# Mutating a nanobody against the strand surface of HesB

The nanobody in this run covered a surface made mostly of β-strands, where hydrophobic side chains lay among acidic ones, together with a loop near the target's C-terminus. The target was the Fe-S cluster assembly protein HesB from a Streptosporangiales bacterium, possibly just one domain of it. None of these binders was made or assayed, so every structure and outcome is a prediction.

Target sequence: MLALTDNAVSVIRQLASTTETPETTGVRIATSDEETLSLALAPEATDGDQVVENQGARVYLAGDAATLLNDRTLDAAVEEDGSVQFFVAPDAPETPQEG

Starting nanobody: QVQLQESGGGLVQAGGSLRLSCAASGSISSIDAMGWYRQAPGKEREFVATILPSGNIYYADSVKGRFTISRDNAKNTVYLQMNSLKPEDTAVYYCAVRKGVIYPGGGGYKYWGQGTQVTVSS

Structure prediction before any mutation:
Amino acid sequence: MLALTDNAVSVIRQLASTTETPETTGVRIATSDEETLSLALAPEATDGDQVVENQGARVYLAGDAATLLNDRTLDAAVEEDGSVQFFVAPDAPETPQEG
Amino acid sequence: QVQLQESGGGLVQAGGSLRLSCAASGSISSIDAMGWYRQAPGKEREFVATILPSGNIYYADSVKGRFTISRDNAKNTVYLQMNSLKPEDTAVYYCAVRKGVIYPGGGGYKYWGQGTQVTVSS
């Protein structure tokens, strides 16, 4: 099961607390074509999602993301310009990048 | 493009210590995660340690208590202090930089160094 740091809980709660979203709103995590993650708000779980809830923060994991993130921890950081980044720890097996 | 330069590897006797360094340059900043991995002959690359932008630190169980990761954000440099070394620690040690996933959207790209050999003799 994916764990959330205090930073991640705080950030996810803030993202989900817009005035026009349901109380079930959380962050949904899925994999993309290149073994990277994609994150976006979702008003509710999709059939087959794993649900992680901690202190009012909700995360919905698509099946492939749930497999990759099992026993991992999600952390977050907020940039000075207000943008949000998420980090998984410890990371999954490495895929080398050009660089 | 991110460039990573490892240093500090070498030959050391069991029970000894080494300190690895990795300087990152290019498209890198204090908001990236940094860490260390290793690959022994005939084995898959394995996680050793990481330090996240939040300051949270994680270690593999096999090195916990013996290895210490630290970071100098001003120099974009990560260190691995390796104490009480064992022959089982013999491996090529790789520095890694991980970009965060920028919300909303995707990402999370990884960049690798060339590796530095650590050999622990009995």

Residues are numbered sequentially along each chain, not by an antibody scheme. A script chose the mutations, all in the nanobody, and each candidate was built on and compared with the best design so far, the incumbent.

## 1. Val101Tyr

Val101, in CDR3, rested against the target's Leu39 and made a backbone hydrogen bond with its Phe86. With tyrosine there, the complex was predicted to be more stable, and this candidate became the incumbent.

Tyr101 kept the backbone bond and lay against HesB's Leu37, Leu39 and Phe86. The ring probably covered a hydrophobic patch that valine was too short to span, outweighing the loss of a salt bridge from the binder's Arg98 to the target's Asp91.

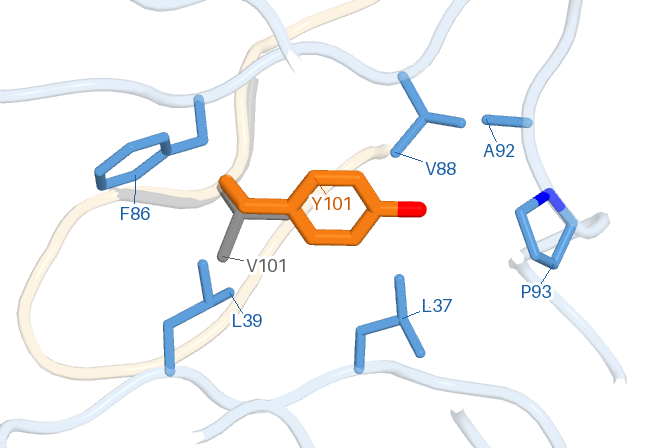
Val101Tyr beside target Leu37, Leu39 and Phe86, with the old side chain gray, the new one orange and the target's residues blue. Throughout, dashed lines are the polar contacts of just the one model drawn; the text follows the consensus of the predictions, so the two can differ.

## 2. Ile31Ala and Ser54Asp

Ile31, in CDR1, touched the target's Glu79, while Ser54, in CDR2, hydrogen-bonded to its Asp75. Against the incumbent, the pair sharply lowered predicted affinity and was dropped.

The nanobody could no longer be placed reliably. A carboxylate facing HesB's Asp75 would plausibly repel it, but shortening the isoleucine may also have mattered.

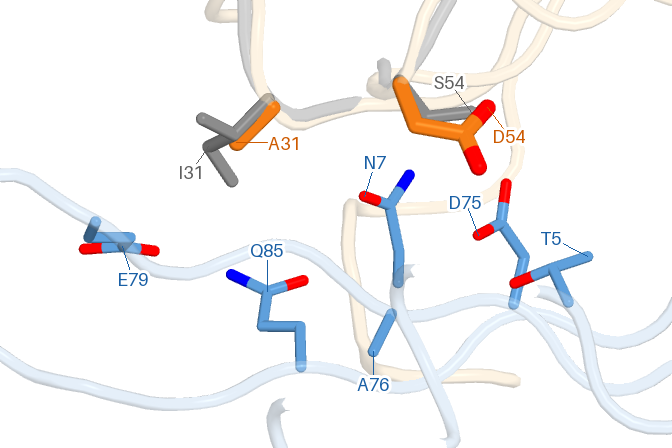
Ile31Ala and Ser54Asp, laid onto the earlier pose, near target Asp75 and Glu79.

## 3. Gly107Arg

Gly107, in CDR3, only grazed the target's Leu37. The arginine candidate was predicted to bind about as strongly as the incumbent, which stayed.

Arg107 formed a salt bridge with HesB's Asp33, and the binder's Arg98 formed one with HesB's Glu94, but Tyr101 lost contact with the target's Phe86. Salt bridges near solvent often yield little, and any gain may have been offset by the poorer packing.

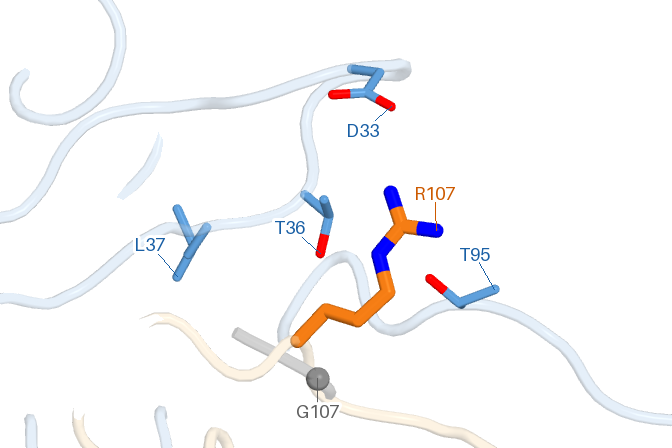
Gly107Arg near target Asp33, Thr36 and Leu37.

## 4. Tyr58Val

Tyr58, in CDR2, lay against the target's Ala89 and Pro90. Relative to the incumbent, valine made the modelled interaction weaker, and it was not kept.

Val58 still reached both residues, but the binder's Asn56 lost its hydrogen bond to HesB's Asp75, and its Leu52 shifted from HesB's Phe87 to Ala89. An aromatic ring at 58 may have helped keep CDR2 seated.

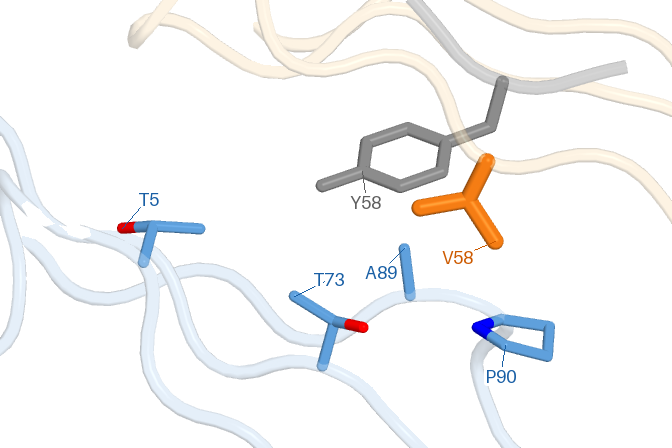
Tyr58Val beside target Thr73, Ala89 and Pro90.

## 5. Asn56Asp

Asn56, in CDR2, hydrogen-bonded to the target's Asp75. Once the binder carried aspartate there, the complex was expected to be far less stable, so asparagine stayed.

Asp56 put a negative charge close to that same carboxylate, and the binder's Leu52 came away from HesB's Phe87. The two side chains are nearly identical in shape, so the likely cause was trading a hydrogen-bond donor for a repulsive charge.

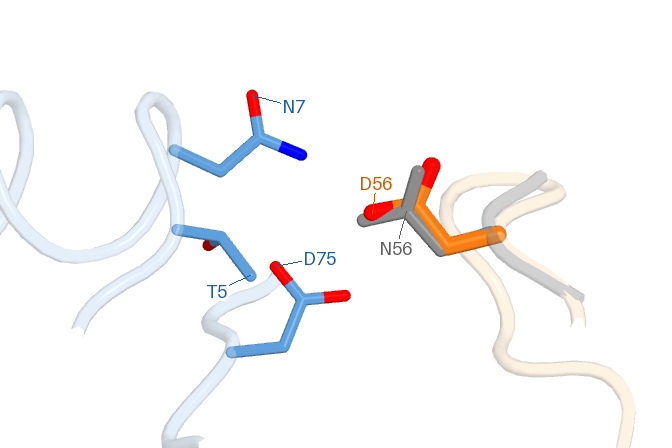
Asn56Asp near target Thr5, Asn7 and Asp75.

## 6. Ser54Asn

Ser54 was the other CDR2 residue hydrogen-bonded to the target's Asp75. Taking the incumbent as baseline, asparagine greatly lowered predicted affinity and was discarded.

No dependable binding geometry emerged. Asparagine is neutral and can donate hydrogen bonds, so the position probably depended on serine's small size or exact reach. The aspartate of candidate 2 may have been a poor fit for the same reason, apart from its charge.

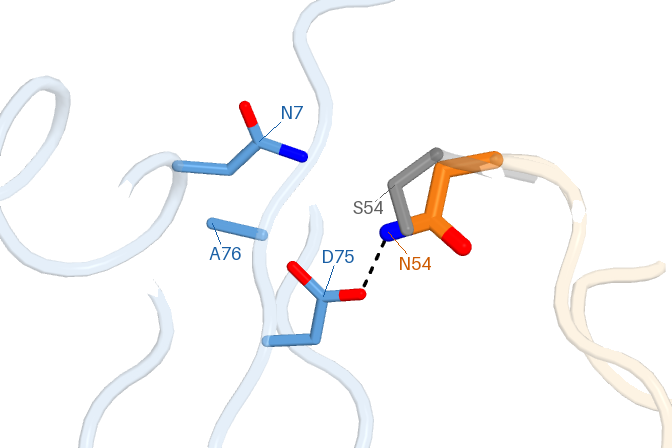
Ser54Asn near target Asn7, Asp75 and Ala76.

## 7. Tyr58Phe and Tyr103Phe

Tyr58 touched the target's Ala89 and Pro90. Tyr103, in CDR3, sat among HesB's Leu15, Leu39, Ala40, Val84 and Phe86, with a backbone hydrogen bond to Val84. This candidate was predicted to bind more strongly than the incumbent and replaced it.

Both rings kept their contacts, while Phe58 added the target's Thr73 and Phe103 added its Val27 and Leu41. A hydroxyl is costly to bury without a partner, so phenylalanine may have settled better into the hydrophobic pocket around 103. Neither mutation was tried alone, however, so the credit belonged to the pair.

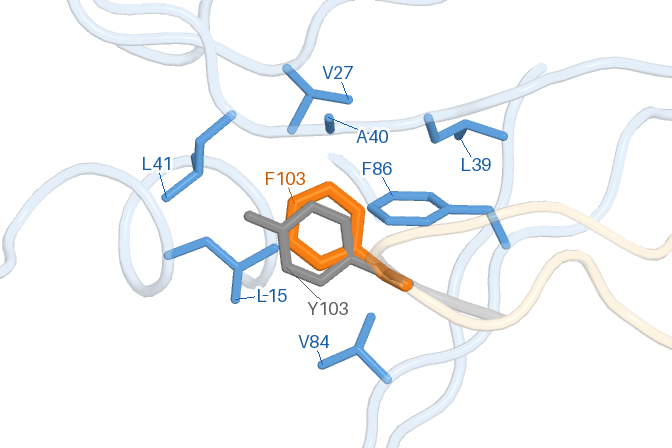
Tyr103Phe among target Leu15, Val27, Leu39, Leu41, Val84 and Phe86.

## 8. Gly105Glu and Lys110Asn

In CDR3, Gly105 made a backbone hydrogen bond with the target's Leu39, and Lys110 made a salt bridge with its Asp91. Together the mutations left the computed interaction much weaker than the incumbent's, and both were rejected.

Neither new residue held a lasting contact with HesB. The binder's Arg98 picked up the salt bridge to Asp91, but its Phe58 left the target's Pro90 and its Tyr101 left the target's Phe86. Glutamate may have distorted a turn that needed glycine, though losing the lysine could have contributed.

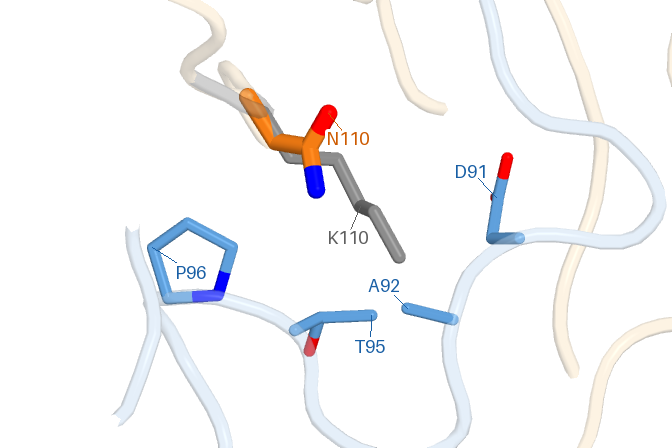
Lys110Asn near target Asp91 and Ala92.

## 9. Tyr101Ser and Lys110Phe

Tyr101 covered the target's Leu37, Leu39 and Phe86, and Lys110 paired with its Asp91. With these substitutions, the complex was predicted to be far less stable, and the incumbent stood.

The nanobody shifted on the surface. Ser101 touched HesB's Gln85 and hydrogen-bonded to the Phe86 backbone, but left the leucines. Phe110 leaned on the target's Asp91 and Ala92, and framework Tyr37 lost its hydrogen bond to that aspartate. Giving up hydrophobic cover and a charge pair together probably loosened CDR3.

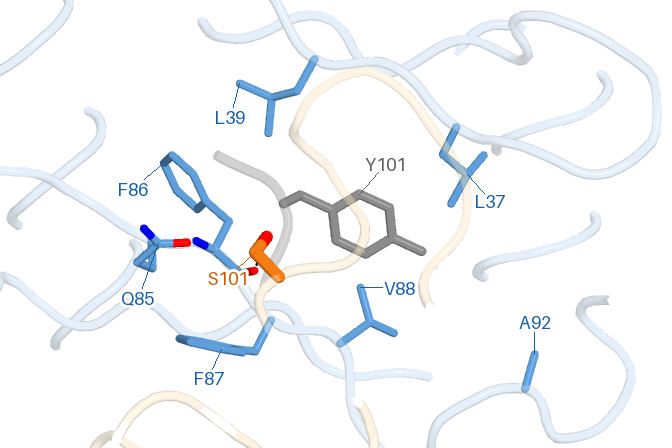
Tyr101Ser near target Leu37, Leu39, Gln85 and Phe86.

## 10. Tyr101Asp and Tyr109Arg

Tyr101 lay on the target's Leu37, Leu39 and Phe86, whereas Tyr109, further along CDR3, had no persistent contact. Set against the incumbent, the pair lowered predicted affinity and was not carried forward.

Asp101 kept the backbone bond to HesB's Phe86 but turned toward its Phe87 and Val88, hydrogen-bonding to the latter's backbone. Arg109 only brushed the target's Glu98. The binder's Phe103 also lost HesB's Leu15 and Val27, which suggested that the new polar contact did not repay the lost hydrophobic burial.

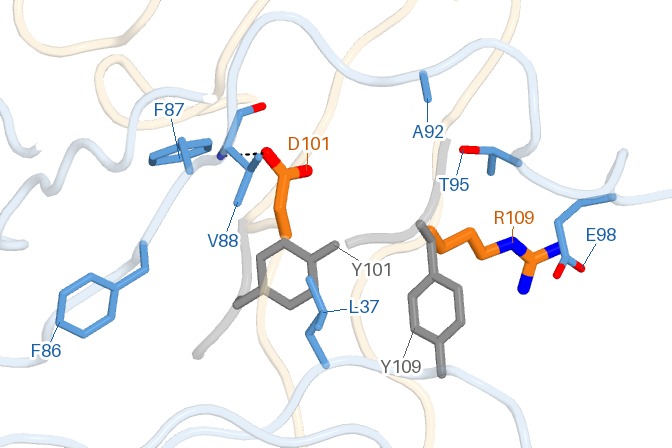
Tyr101Asp and Tyr109Arg near target Phe86, Phe87, Val88 and Glu98.

## 11. Leu52Lys

Leu52, in CDR2, sat against the target's Asp75 and Phe87. The lysine candidate was predicted to bind far more weakly than the incumbent and was set aside.

Its position on HesB was left uncertain. Although a lysine could in principle pair with the target's Asp75, the site probably needed a compact nonpolar group against the Phe87 ring, where a charge would be costly to bury.

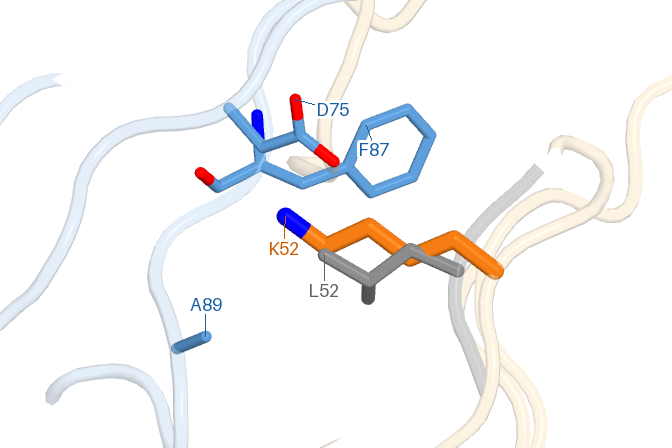
Leu52Lys, laid onto the earlier pose, near target Asp75, Phe87 and Ala89.

## 12. Gly100Gln

Gly100, in CDR3, hydrogen-bonded through its backbone to the target's Gln85. Relative to the incumbent, glutamine made the predicted interaction much weaker, so glycine remained.

The model gave no trustworthy arrangement of the complex. The loop ran close to HesB's strand here, and a long side chain may have lacked room or disturbed the loop's shape.

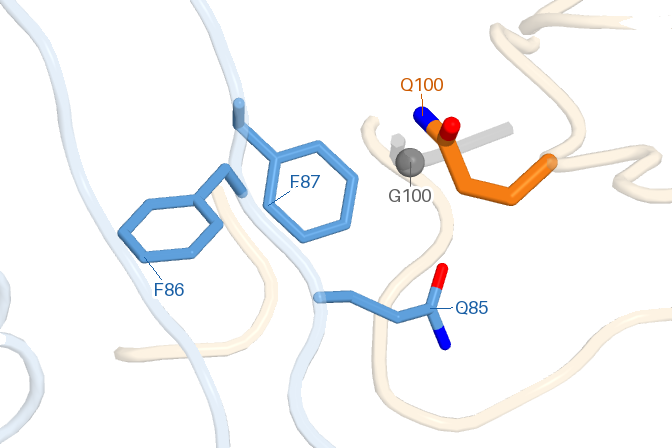
Gly100Gln, laid onto the earlier pose, beside target Gln85, Phe86 and Phe87.

## 13. Ala33Met

Ala33, in CDR1, touched the target's Phe87. With methionine in its place, the modelled complex was about as stable as before, and the incumbent was retained.

Met33 reached HesB's Val88 as well as Phe87, and the binder's Ile31 gained contacts nearby. However, CDR2 lost both the contact of Leu52 with the target's Phe87 and the bond from Asn56 to the target's Asp75. The extra bulk seemed to redistribute the packing without improving it.

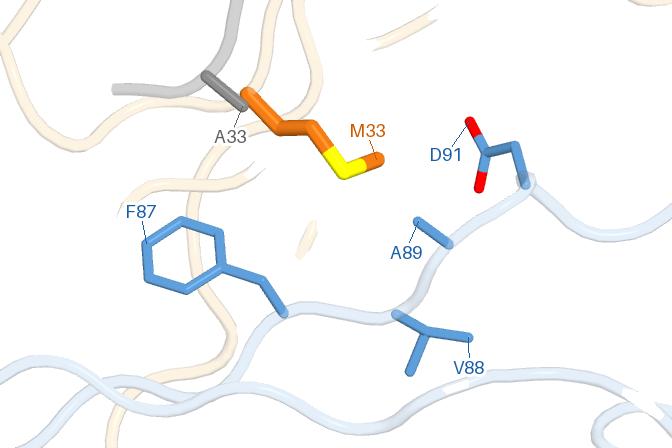
Ala33Met beside target Phe87 and Val88.

## 14. Gly100Ile and Tyr109Asn

Gly100 made its backbone bond to the target's Gln85, and Tyr109 had no regular partner on HesB. From the incumbent's baseline, the pair cut predicted affinity severely and was dropped.

The binding mode could not be pinned down. A branched side chain crowding position 100 would fit the glutamine result, although the effect of Asn109 was not isolated.

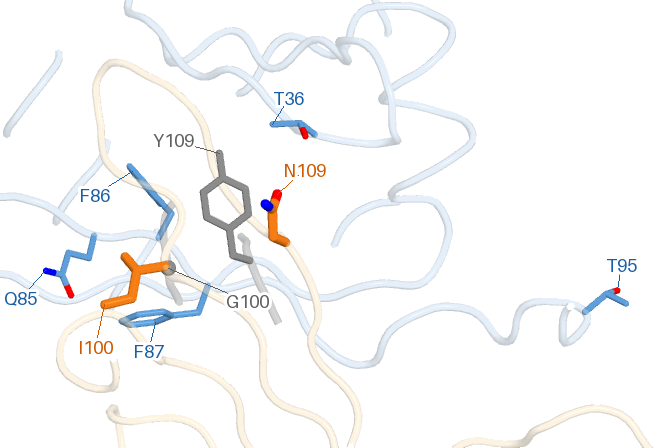
Gly100Ile and Tyr109Asn near target Gln85, Phe86, Phe87 and Thr95.

## 15. Tyr101Pro and Gly105Leu

Tyr101 covered the target's Leu37 and Leu39 and was backbone-bonded to its Phe86, while Gly105 was backbone-bonded to its Leu39. This candidate was expected to bind far more weakly than the incumbent and went no further.

No convincing complex was obtained. Proline lacks the amide hydrogen used in strand pairing, and leucine cannot easily adopt some conformations open to glycine. Either could have undone the backbone bonds of CDR3.

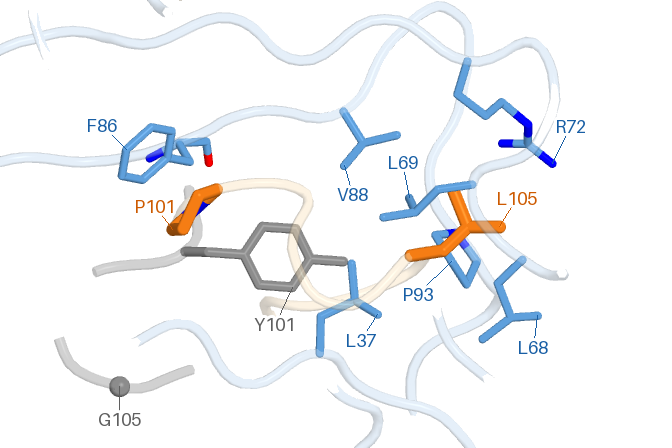
Tyr101Pro and Gly105Leu, laid onto the earlier pose, near target Leu37, Leu68, Leu69 and Phe86.

## 16. Gly106Thr and Tyr109Gln

Gly106, in CDR3, had only a glancing contact with the target's Leu37, and Tyr109 had no steady one. Relative to the incumbent, the mutations made the computed interaction stronger, and this candidate took over.

Thr106 settled against HesB's Ser38, while Gln109 remained unengaged. The binder's Arg98 gained contact with the target's Asp91, though Phe58 left HesB's Pro90 and Gly100 lost its bond to HesB's Gln85. Threonine favors extended backbone and may have steadied the loop along the target strand, but the two mutations were not separated.

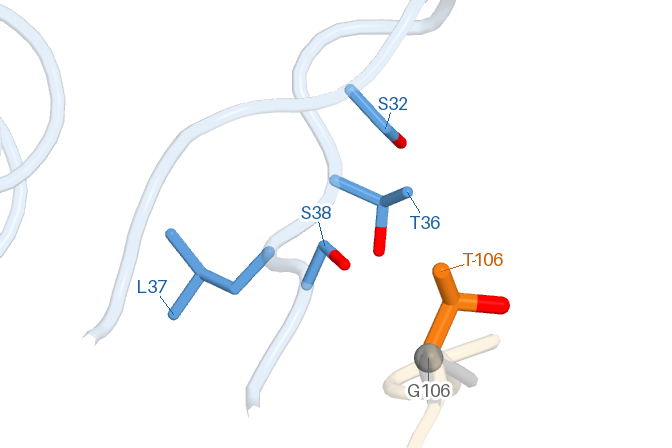
Gly106Thr near target Thr36, Leu37 and Ser38.

## 17. Gly100Tyr and Tyr101Met

Gly100 now only skimmed the target's Gln85, Phe86 and Phe87, while Tyr101 still covered its Leu37, Leu39 and Phe86. With both replaced, the complex was predicted to be far less stable, and the incumbent stayed.

The nanobody found no well-defined position. Bulk at 100 was again a plausible cause, but methionine may also have been a poor substitute for the ring at 101.

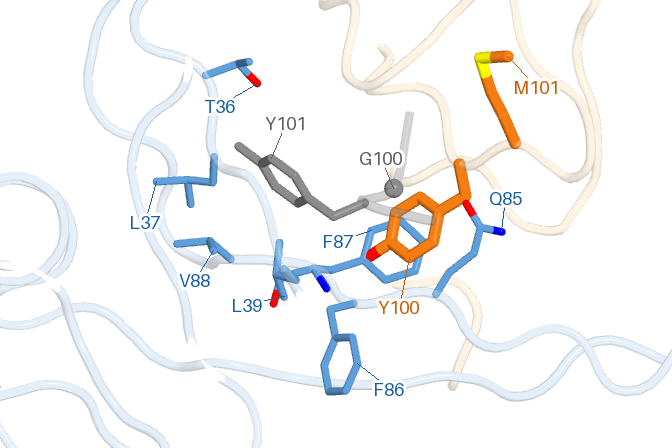
Gly100Tyr and Tyr101Met, laid onto the earlier pose, near target Leu37, Leu39, Gln85, Phe86 and Phe87.

## 18. Gly100Pro

Gly100 lay in light contact with the target's Gln85, Phe86 and Phe87. Proline left predicted affinity at about the incumbent's level and was not adopted.

Pro100 rested against HesB's Gln85 and Phe87. Glycine was therefore not indispensable. Proline's compact ring probably fitted the space and the loop's conformation in a way that glutamine, isoleucine and tyrosine did not.

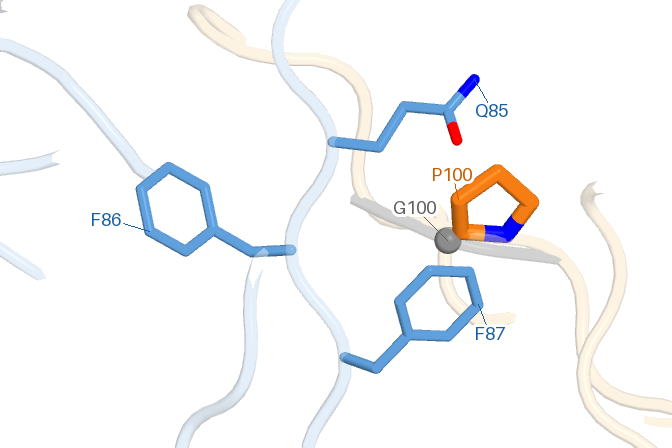
Gly100Pro beside target Gln85, Phe86 and Phe87.

## 19. Tyr101Lys and Thr106Arg

Tyr101 lay on the target's Leu37, Leu39 and Phe86, and Thr106 on its Ser38. This candidate was predicted to bind much more weakly than the incumbent, and neither mutation was kept.

Lys101 retained the leucines and the backbone bond but no longer packed against HesB's Phe86. Arg106 touched the target's Thr36 and Ser38. Neither charge found an acidic partner, which may have been costly beside a hydrophobic patch, though the modest contact changes did not fully explain so large a drop.

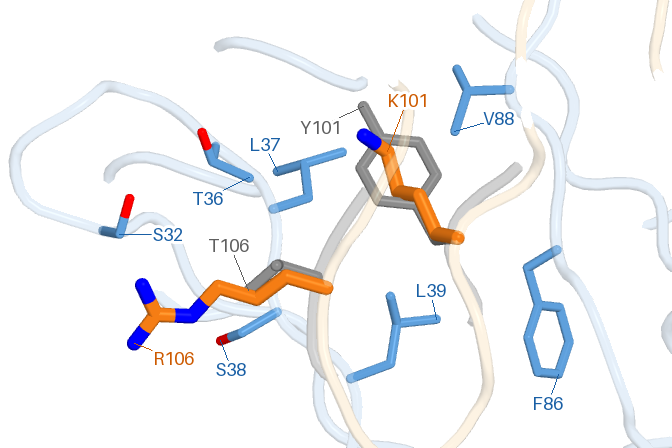
Tyr101Lys and Thr106Arg near target Thr36, Leu37, Ser38, Leu39 and Phe86.

## The resulting design

The best design overall was candidate 16, carrying Tyr58Phe, Val101Tyr, Tyr103Phe, Gly106Thr and Tyr109Gln. It was predicted to bind far better than the starting nanobody, and its interface was modelled with confidence.

Final sequence: QVQLQESGGGLVQAGGSLRLSCAASGSISSIDAMGWYRQAPGKEREFVATILPSGNIFYADSVKGRFTISRDNAKNTVYLQMNSLKPEDTAVYYCAVRKGYIFPGTGGQKYWGQGTQVTVSS

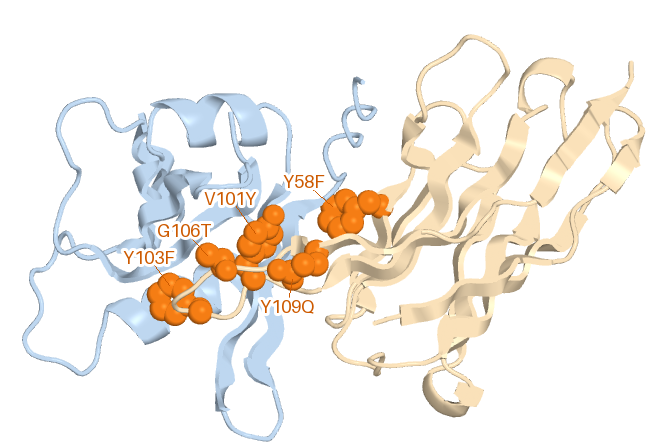
The whole final complex, with HesB pale blue, the nanobody pale orange and the side chains that differ from the start as orange spheres.

## What HesB wants from a binder

The predictions favored a CDR3 that paired its backbone with the target's Phe86, Val84 and Leu39 while laying aromatic rings on the hydrophobic surface. That meant tyrosine at binder position 101, over HesB's Leu37, Leu39 and Phe86, and phenylalanine at 103, in the pocket that included HesB's Leu15, Val27 and Leu41. Position 100 suited glycine or proline, and 105 was best left as glycine, although it was never changed alone. Threonine at 106 and glutamine at 109 were favored as a pair.

In CDR2, the models preferred serine at 54 and asparagine at 56 as neutral donors to the target's Asp75, leucine at 52 against its Phe87, and an aromatic ring at 58 near its Ala89. The binder's Tyr37, Arg98 and Lys110 gathered around HesB's Asp91, and both candidates that replaced the lysine fared much worse, each with another mutation present.

The predictions argued against negative charge facing the target's Asp75, a larger residue at binder position 54, lysine at 52, long or bulky side chains at 100, and giving up the ring at 101. Extra contacts from arginine at 107 or methionine at 33 brought no predicted gain, probably because they came at the expense of existing ones.